Side-chain swaps in a minibinder against a Thiobacillus tetratricopeptide repeat protein

The target was a tetratricopeptide repeat protein from Thiobacillus sp., or possibly one domain of it.

Target sequence: MHDADIDSLPEEAMALLQRGMALYRADPAGAELLFGIARSQAPASLPLYRALVKFYNRECAFDAAYDMAALGMQEAARLGQLPDDWRDWTLDMLNGKAASFALLTLKAMAFIELRRGNTPASVAILERLKQLDPSDGIGSSVVASLAAGI

The site was mostly helical. It combined nonpolar and aromatic residues, including Met21, Tyr24, Phe111 and Leu146, with the basic residues Arg25, Arg50, Lys54, Arg58, Lys107 and Arg115.

The starting design was a 63-residue minibinder with no reliably predicted position on the target.

Starting sequence: ELDEEEREFLRWFRRAKRRGPELARKVLRFWLREFGFPDPEFLKHLGFDPSDFENFDEDAFFR

Backbone model:
């Protein structure tokens, strides 16, 4: 798998995403079909997963957002040779573009959990992110501030 | 008219703003990076003029 493939979102897949996003509120079943076709065209495209996580989270479709984040994280972990379970990650494993995506996705999962009322799950992720991203390079401290009720 | 996500984020933003402008800016930057550019009507609720965001440059704005 090439780094360019990891960072690319093919134009055809992007067009399908855009059509599905525009259709989502009027025809959610139709939108989900378009999203599925886009994913099958570019199953290793990390930007595709990120775009859908952002979209679902914005639409307050938290279960769909979380499921898409889990799929994107599973793919990023595979590409970055990380354990399947983020609880088993260590700082020295986290190198390269796939690991960066995995950390960003883990931050997104913490925020989704917070928004859907699973505060203990959110805090557990955030505590791990403190260890995995001590420089706060991906900005998880903002989510930690929100979880603390600030 | 705000949708559910926008009303929720406005509450977070206002809480952050009460703590200080720096935390509010961090929360706004987080939201833009995670969710993309907001609806112009929502920007008005945050206290911004939507026309200031035509040709928006995130790096310049959050410098």
């Amino acid at each position: 798998m090439h780094d360019a493939d990891i960072d690319s979102l093919p134009e055809e897949a992007m067009a399908l995403l855009q059509r599905g996003m525009a259709l989502y509120r009027a025809d959610p079943a139709g939108a989900e079909l378009l999203f599925g076709i886009a994913r099958s065209q570019a199953p290793a495209s990390l930007p595709l997963y990120r775009a859908l996580v952002k979209f679902y989270n914005r639409e307050c479709a938290f279960d769909a957002a979380y499921d898409m984040a889990a799929l994107g994280m599973q793919e990023a972990a595979r590409l970055g040779q990380l354990p399947d379970d983020w609880r088993d990650w260590t700082l020295d494993m986290l190198n390269g573009k796939a690991a960066s995506f995995a950390l960003l996705t883990l931050k997104a999962m913490a925020f989704i959990e917070l928004r859907r009322g699973n505060t203990p799950a959110s805090v557990a992720i955030l505590e791990r992110l403190k260890q995995l991203d001590p420089s706060d390079g991906i900005g998880s401290s903002v989510v930690a501030s929100l979880a603390a009720g600030i | 008219e705000l949708d559910e996500e926008e009303r929720e984020f406005l509450r977070w933003f206002r809480r952050a703003k009460r703590r200080g402008p720096e935390l509010a800016r961090k929360v706004l930057r987080f939201w833009l990076r995670e969710f993309g550019f907001p609806d112009p009507e929502f920007l008005k609720h945050l206290g911004f003029d939507p026309s200031d965001f035509e040709n928006f440059d995130e790096d310049a704005f959050f410098r």

All structures and binding effects here were computed, and only experiments could confirm them. Each mutant was made from the best design so far and compared with it. All swaps were in the binder.

The first mutant, W12I with F30V, was predicted to destabilize the complex. The swaps replaced aromatic rings in helices 1 and 2 with smaller branched side chains. Lost nonpolar surface may have mattered, but neither design had a dependable pose in which to check this.

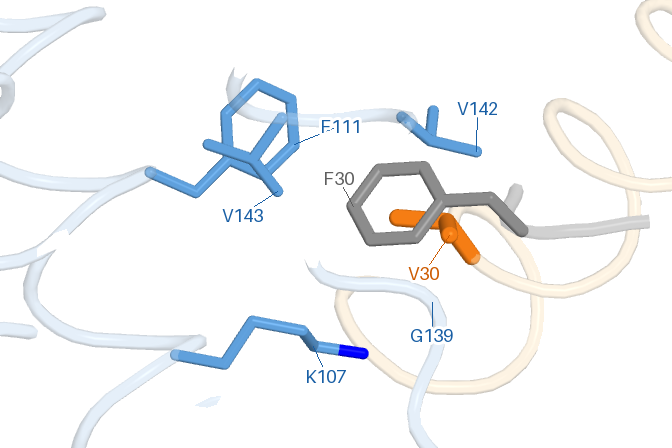
F30V near target Lys107, Phe111, Val142 and Val143, with the old side chain in gray, the new one in orange and target residues in blue. In every panel, a dashed line is a polar contact in that particular model; the text counts only contacts that most of the models share.

The expected effect of F30S with E34D on affinity was detrimental. In helix 2, a ring became a small polar group and an acid was shortened. Both new residues favor helices less, a possible cost, although no contacts could be assigned.

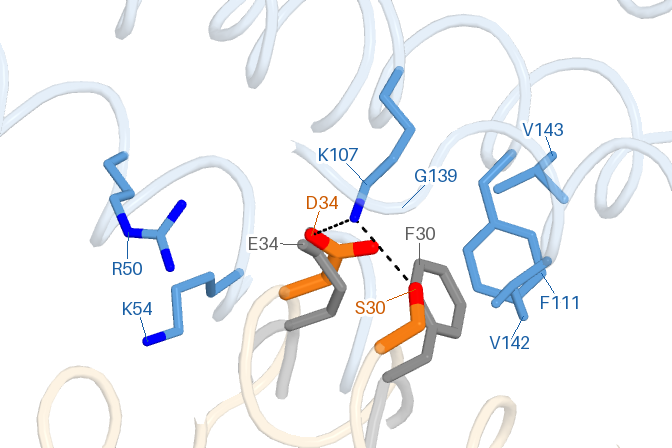
F30S and E34D with target Arg50, Lys54, Lys107 and Phe111.

Under L23I with F35E, predicted affinity went down. These helix 2 swaps introduced a beta-branched side chain and exchanged a ring for a charge. The pose remained uncertain, and neither swap could be singled out.

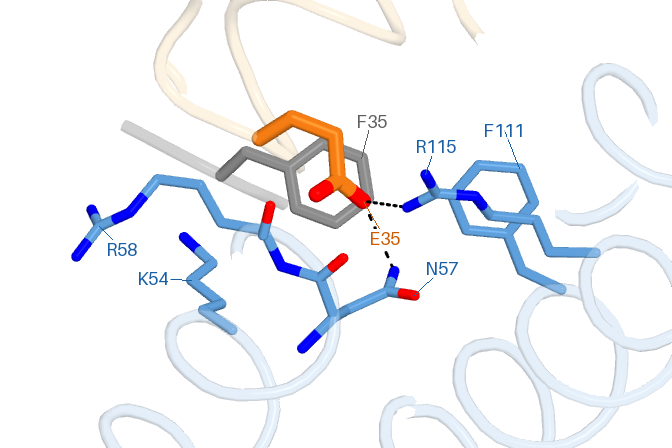
F35E with target Lys54, Asn57, Arg58, Phe111 and Arg115.

L23Y left modelled binding about as it was. A larger, aromatic side chain in helix 2 did not settle the binder on the target, and the swap was not kept.

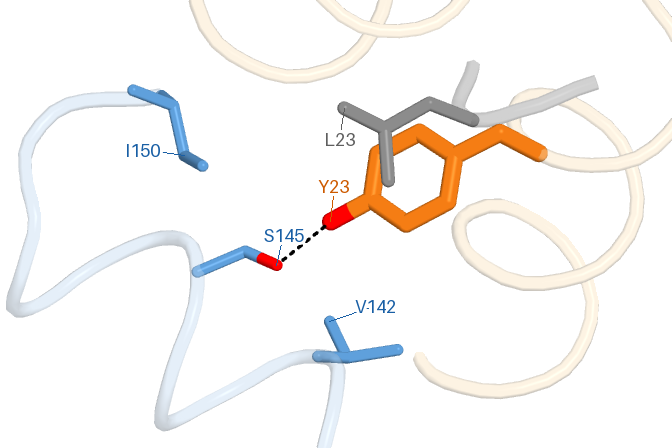
L23Y with target Val142, Ser145 and Ile150.

For the mutant with E6D and R19F, computed binding strength shrank. Helix 1 received a shorter acid and lost a positively charged hydrogen-bond donor. With the placement unresolved, contacts offered no explanation.

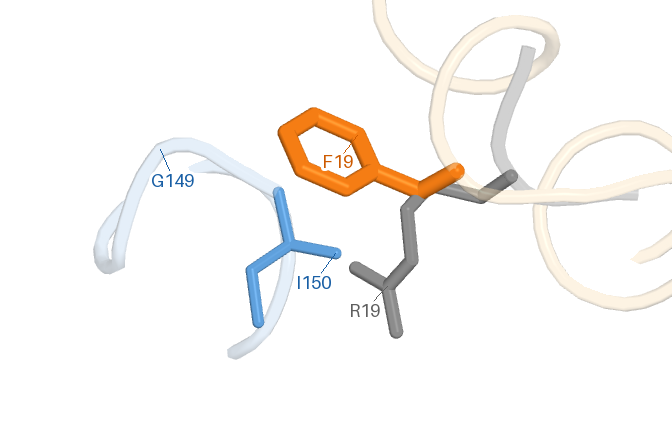
R19F with target Gly149 and Ile150.

F30V with F37H left the predicted stability of the complex essentially unchanged. Valine again replaced the helix 2 ring, this time alongside a more polar ring in the following loop. No reliable pose emerged, and both swaps were dropped.

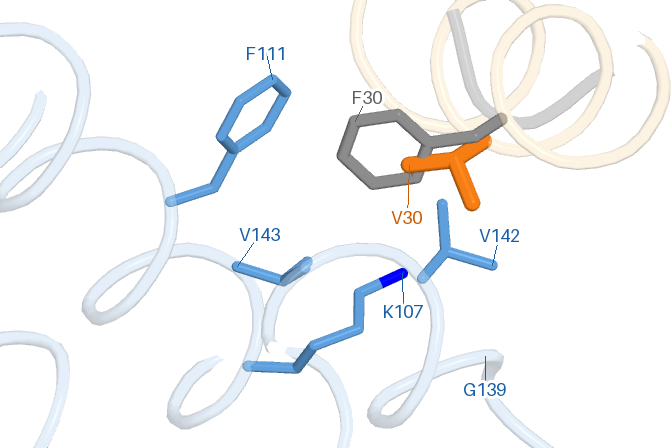
F30V with target Lys107, Phe111, Val142 and Val143.

From D3A with F37E, no real effect on affinity was expected. This mutant could be placed on the target, but Ala3, near the binder's N terminus, made no consistent contact, and Glu37 only grazed target Arg58. The opposite charges apparently met too loosely to help, and the starting design was retained.

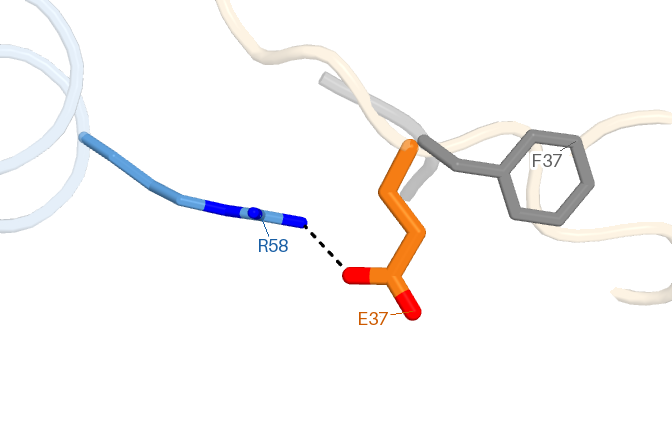
F37E with target Arg58.

Under E4Y with K26L, predicted affinity held steady. Charged residues in helices 1 and 2 gave way to more hydrophobic ones, yet the binder's position stayed undefined. Neither swap was adopted.

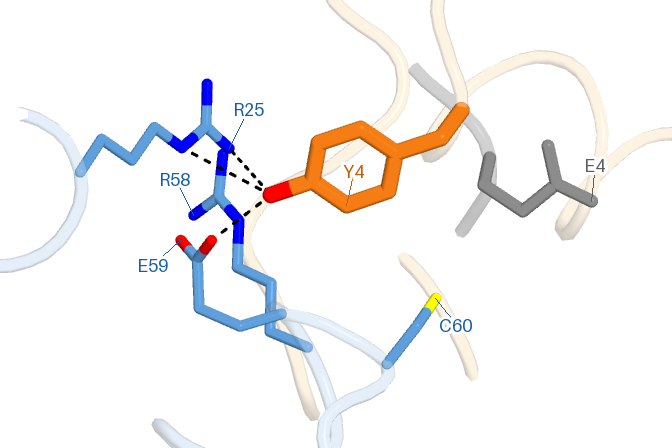
E4Y with target Arg25, Arg58, Glu59 and Cys60.

E8R with F35G left computed binding much the same. One swap reversed a charge in helix 1, and the other removed a side chain from helix 2. Because both designs lacked a trustworthy pose, the tie said little about either position, and the mutant was set aside.

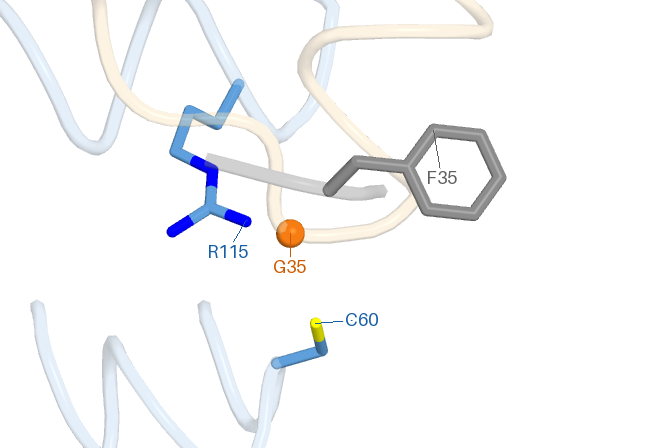
F35G with target Cys60 and Arg115, the old binder laid onto the new pose.

For the mutant with E8Q and R33E, predicted binding strength persisted at about the same level. Neutralizing an acid in helix 1 and reversing a charge in helix 2 produced no defined interface. The starting design remained the best design so far.

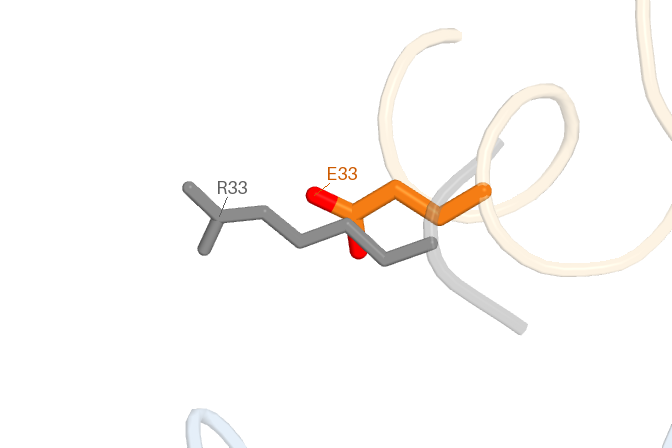
R33E, with no target residue close enough to be drawn.

E4K with R19Y left the modelled complex about as stable as before. These helix 1 swaps, an acid to a base and a base to an aromatic residue, again gave no credible placement and were discarded.

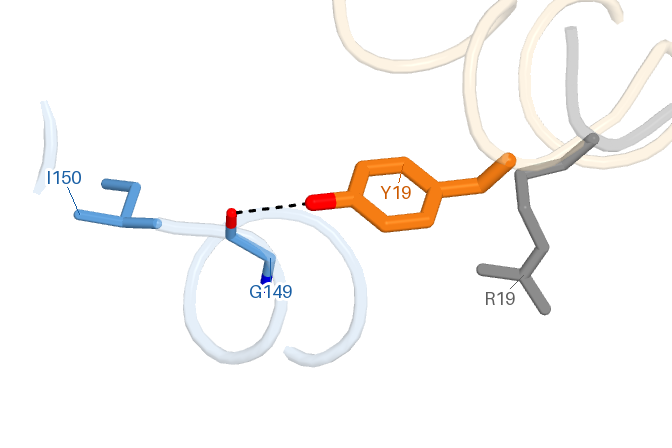
R19Y with target Gly149 and Ile150.

The predicted effect of F37P on affinity was beneficial. The binder now took a defined pose, although Pro37 itself had no lasting contact with the target. Proline restricts the backbone, so it may have set the loop after helix 2 in a useful shape, as histidine and glutamate apparently had not in their paired mutants. This became the best design so far.

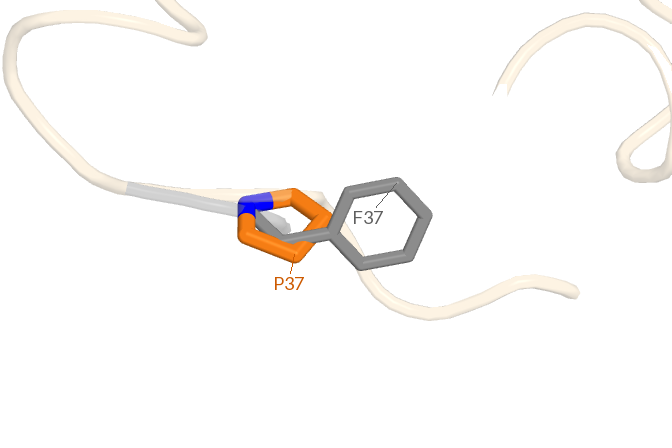
F37P, with no target residue close enough to be drawn.

Under E34Y, computed affinity went down. Binder Glu34, in helix 2, had formed a salt bridge with target Arg50, whereas the tyrosine mutant could no longer be placed reliably. Together with the earlier mutant containing aspartate, this suggested a need for both the charge and the reach of glutamate, though that swap had not been tested alone.

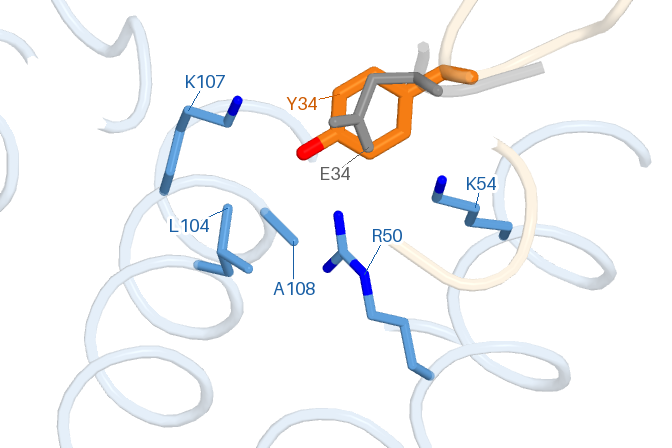
E34Y with target Arg50, Lys54, Leu104, Lys107 and Ala108.

R15L with F62W was predicted to strengthen binding. In helix 1, Leu15 rested against target Ile150 as arginine had, but without a charge. In helix 4, binder Phe62 had touched target Gln18 and Met21, while Trp62 lay among target Met21, Tyr24, Phe35, Ala51 and Lys54. The larger ring plausibly filled this mostly nonpolar patch better, although the swaps were not separated.

Elsewhere, binder Arg19 gained contact with target Ile150 and a hydrogen bond to its backbone, and binder Glu58 formed a salt bridge with target Arg25. Binder Phe61 lost contact with target Met21. Both swaps were carried forward.

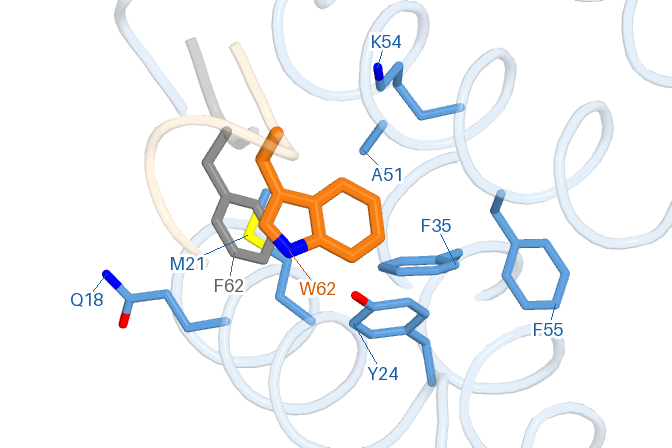
F62W with target Gln18, Met21, Tyr24, Phe35, Ala51, Lys54 and Phe55.

For the mutant with F35Y and R63Q, modelled binding strength shrank. Binder Tyr35 kept the phenylalanine's contacts with target Asn57, Arg58, Phe111 and Arg115, and added a hydrogen bond to Arg115. At the binder's C terminus, Gln63 kept the backbone hydrogen bond to target Arg50. The contacts therefore did not explain the decline, and the extra hydrogen bond did not ensure a gain.

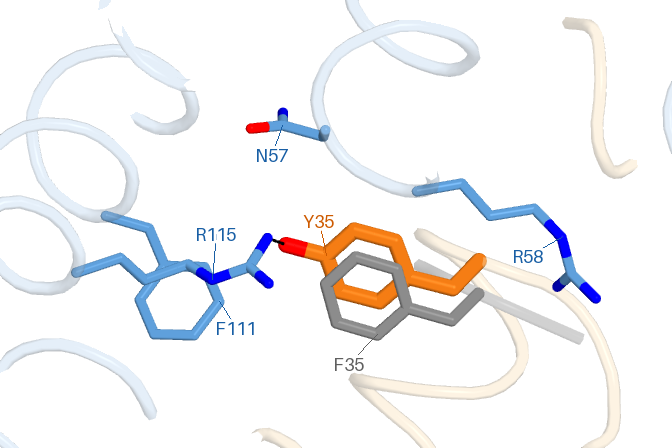
F35Y with target Asn57, Arg58, Phe111 and Arg115.

E4R with E5I was predicted to stabilize the complex. In helix 1, Arg4 kept the glutamate's contact with target Cys60 and also reached target Phe62, though it came close to the like charge of target Arg115. Glu5 had only brushed target Cys60 and Arg115, whereas Ile5 lay against target Arg58, whose long side chain offers some nonpolar surface.

Binder Glu8 lost its packing against target Arg115, binder Glu34 its salt bridge with target Lys107, and binder Phe35 its contact with target Asn57. Closer packing at the start of helix 1 may have outweighed these costs. The pair was kept.

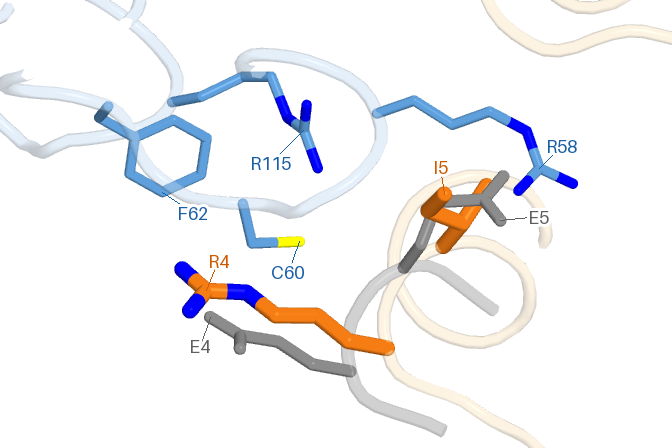
E4R and E5I with target Arg58, Cys60, Phe62 and Arg115.

The expected effect of E58A with W62Y on affinity was detrimental. In helix 4, Ala58 gave up the glutamate's hydrogen bond to target Tyr24. Tyr62 touched target Leu17, Met21 and Ala51, but lost the tryptophan's contacts with target Tyr24, Phe35, Lys54 and Phe55. Binder Glu34 also lost a salt bridge with target Lys54, and binder Phe61 left target Tyr24.

New salt bridges from binder Asp3 and Glu6 to target Arg25, and restored contact between binder Phe35 and target Asn57, evidently did not compensate. Like phenylalanine, tyrosine seemed too small for the patch, although loss of the acid may also have counted.

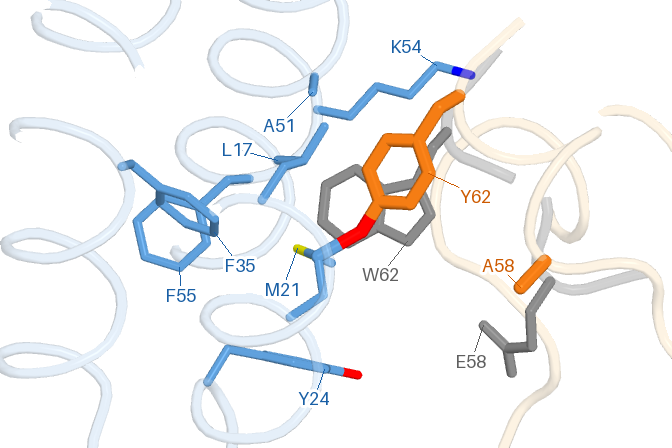
W62Y and E58A with target Leu17, Met21, Tyr24, Phe35, Ala51, Lys54 and Phe55.

Under K44A with N55D, predicted affinity went up. Neither position, in helix 3 and a loop respectively, touched the target consistently before or after. However, binder Glu34 regained its salt bridge with target Lys107 and added a backbone hydrogen bond to target Lys54, while binder Arg4 no longer crowded target Arg115. The effect appeared indirect, perhaps arising from a more negative binder facing a basic site. Both swaps were retained.

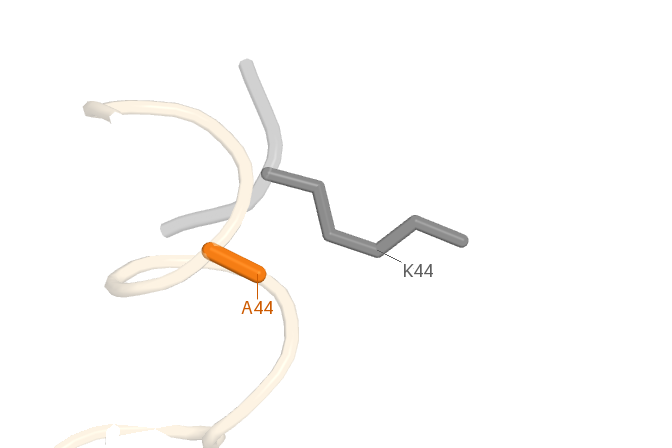
K44A, with no target residue close enough to be drawn.

That mutant was the best design overall, carrying E4R, E5I, R15L, F37P, K44A, N55D and F62W. It had a confidently modelled interface and was predicted to bind far better than the starting design.

Final sequence: ELDRIEREFLRWFRLAKRRGPELARKVLRFWLREFGPPDPEFLAHLGFDPSDFEDFDEDAFWR

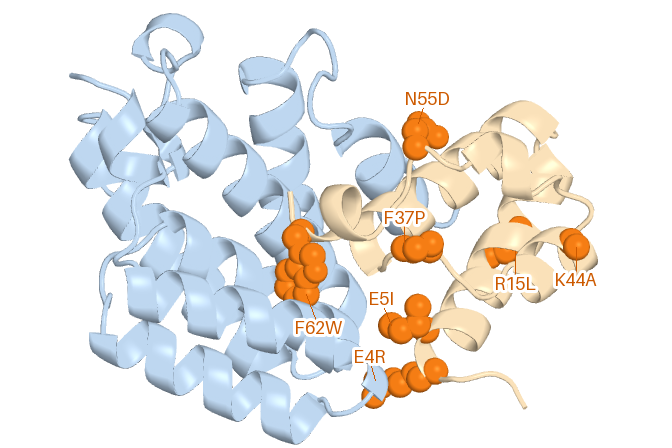
The whole final complex, with the target in pale blue, the binder in pale orange and side chains that differ from the start as orange spheres.

Overall, the predictions favored a binder that covered several nonpolar patches with large side chains. Tryptophan suited binder position 62, against target Met21, Tyr24, Phe35 and Phe55, with binder Phe61 alongside. Binder Phe30, Trp31 and Phe35 gathered around target Phe111, while binder Trp12, Leu15, Ala16 and Arg19 met target Ile150. Binder Arg4 and Ile5 extended the interface to target Cys60 and Arg58. Most of these roles were inferred from the model or from paired swaps.

The predictions also favored acids opposite the target's bases: binder Glu34 at Lys54 and Lys107, Glu58 at Arg25, and Glu8 at Arg115. Proline was preferred at binder position 37, where the final backbone formed a hydrogen bond to target Arg25, and the pair Ala44 and Asp55 seemed to help from outside the interface. The models argued against replacing binder Glu34 and, less directly, against shrinking Trp62, removing Glu58, or trading the aromatic residues of helices 1 and 2 for small or polar ones.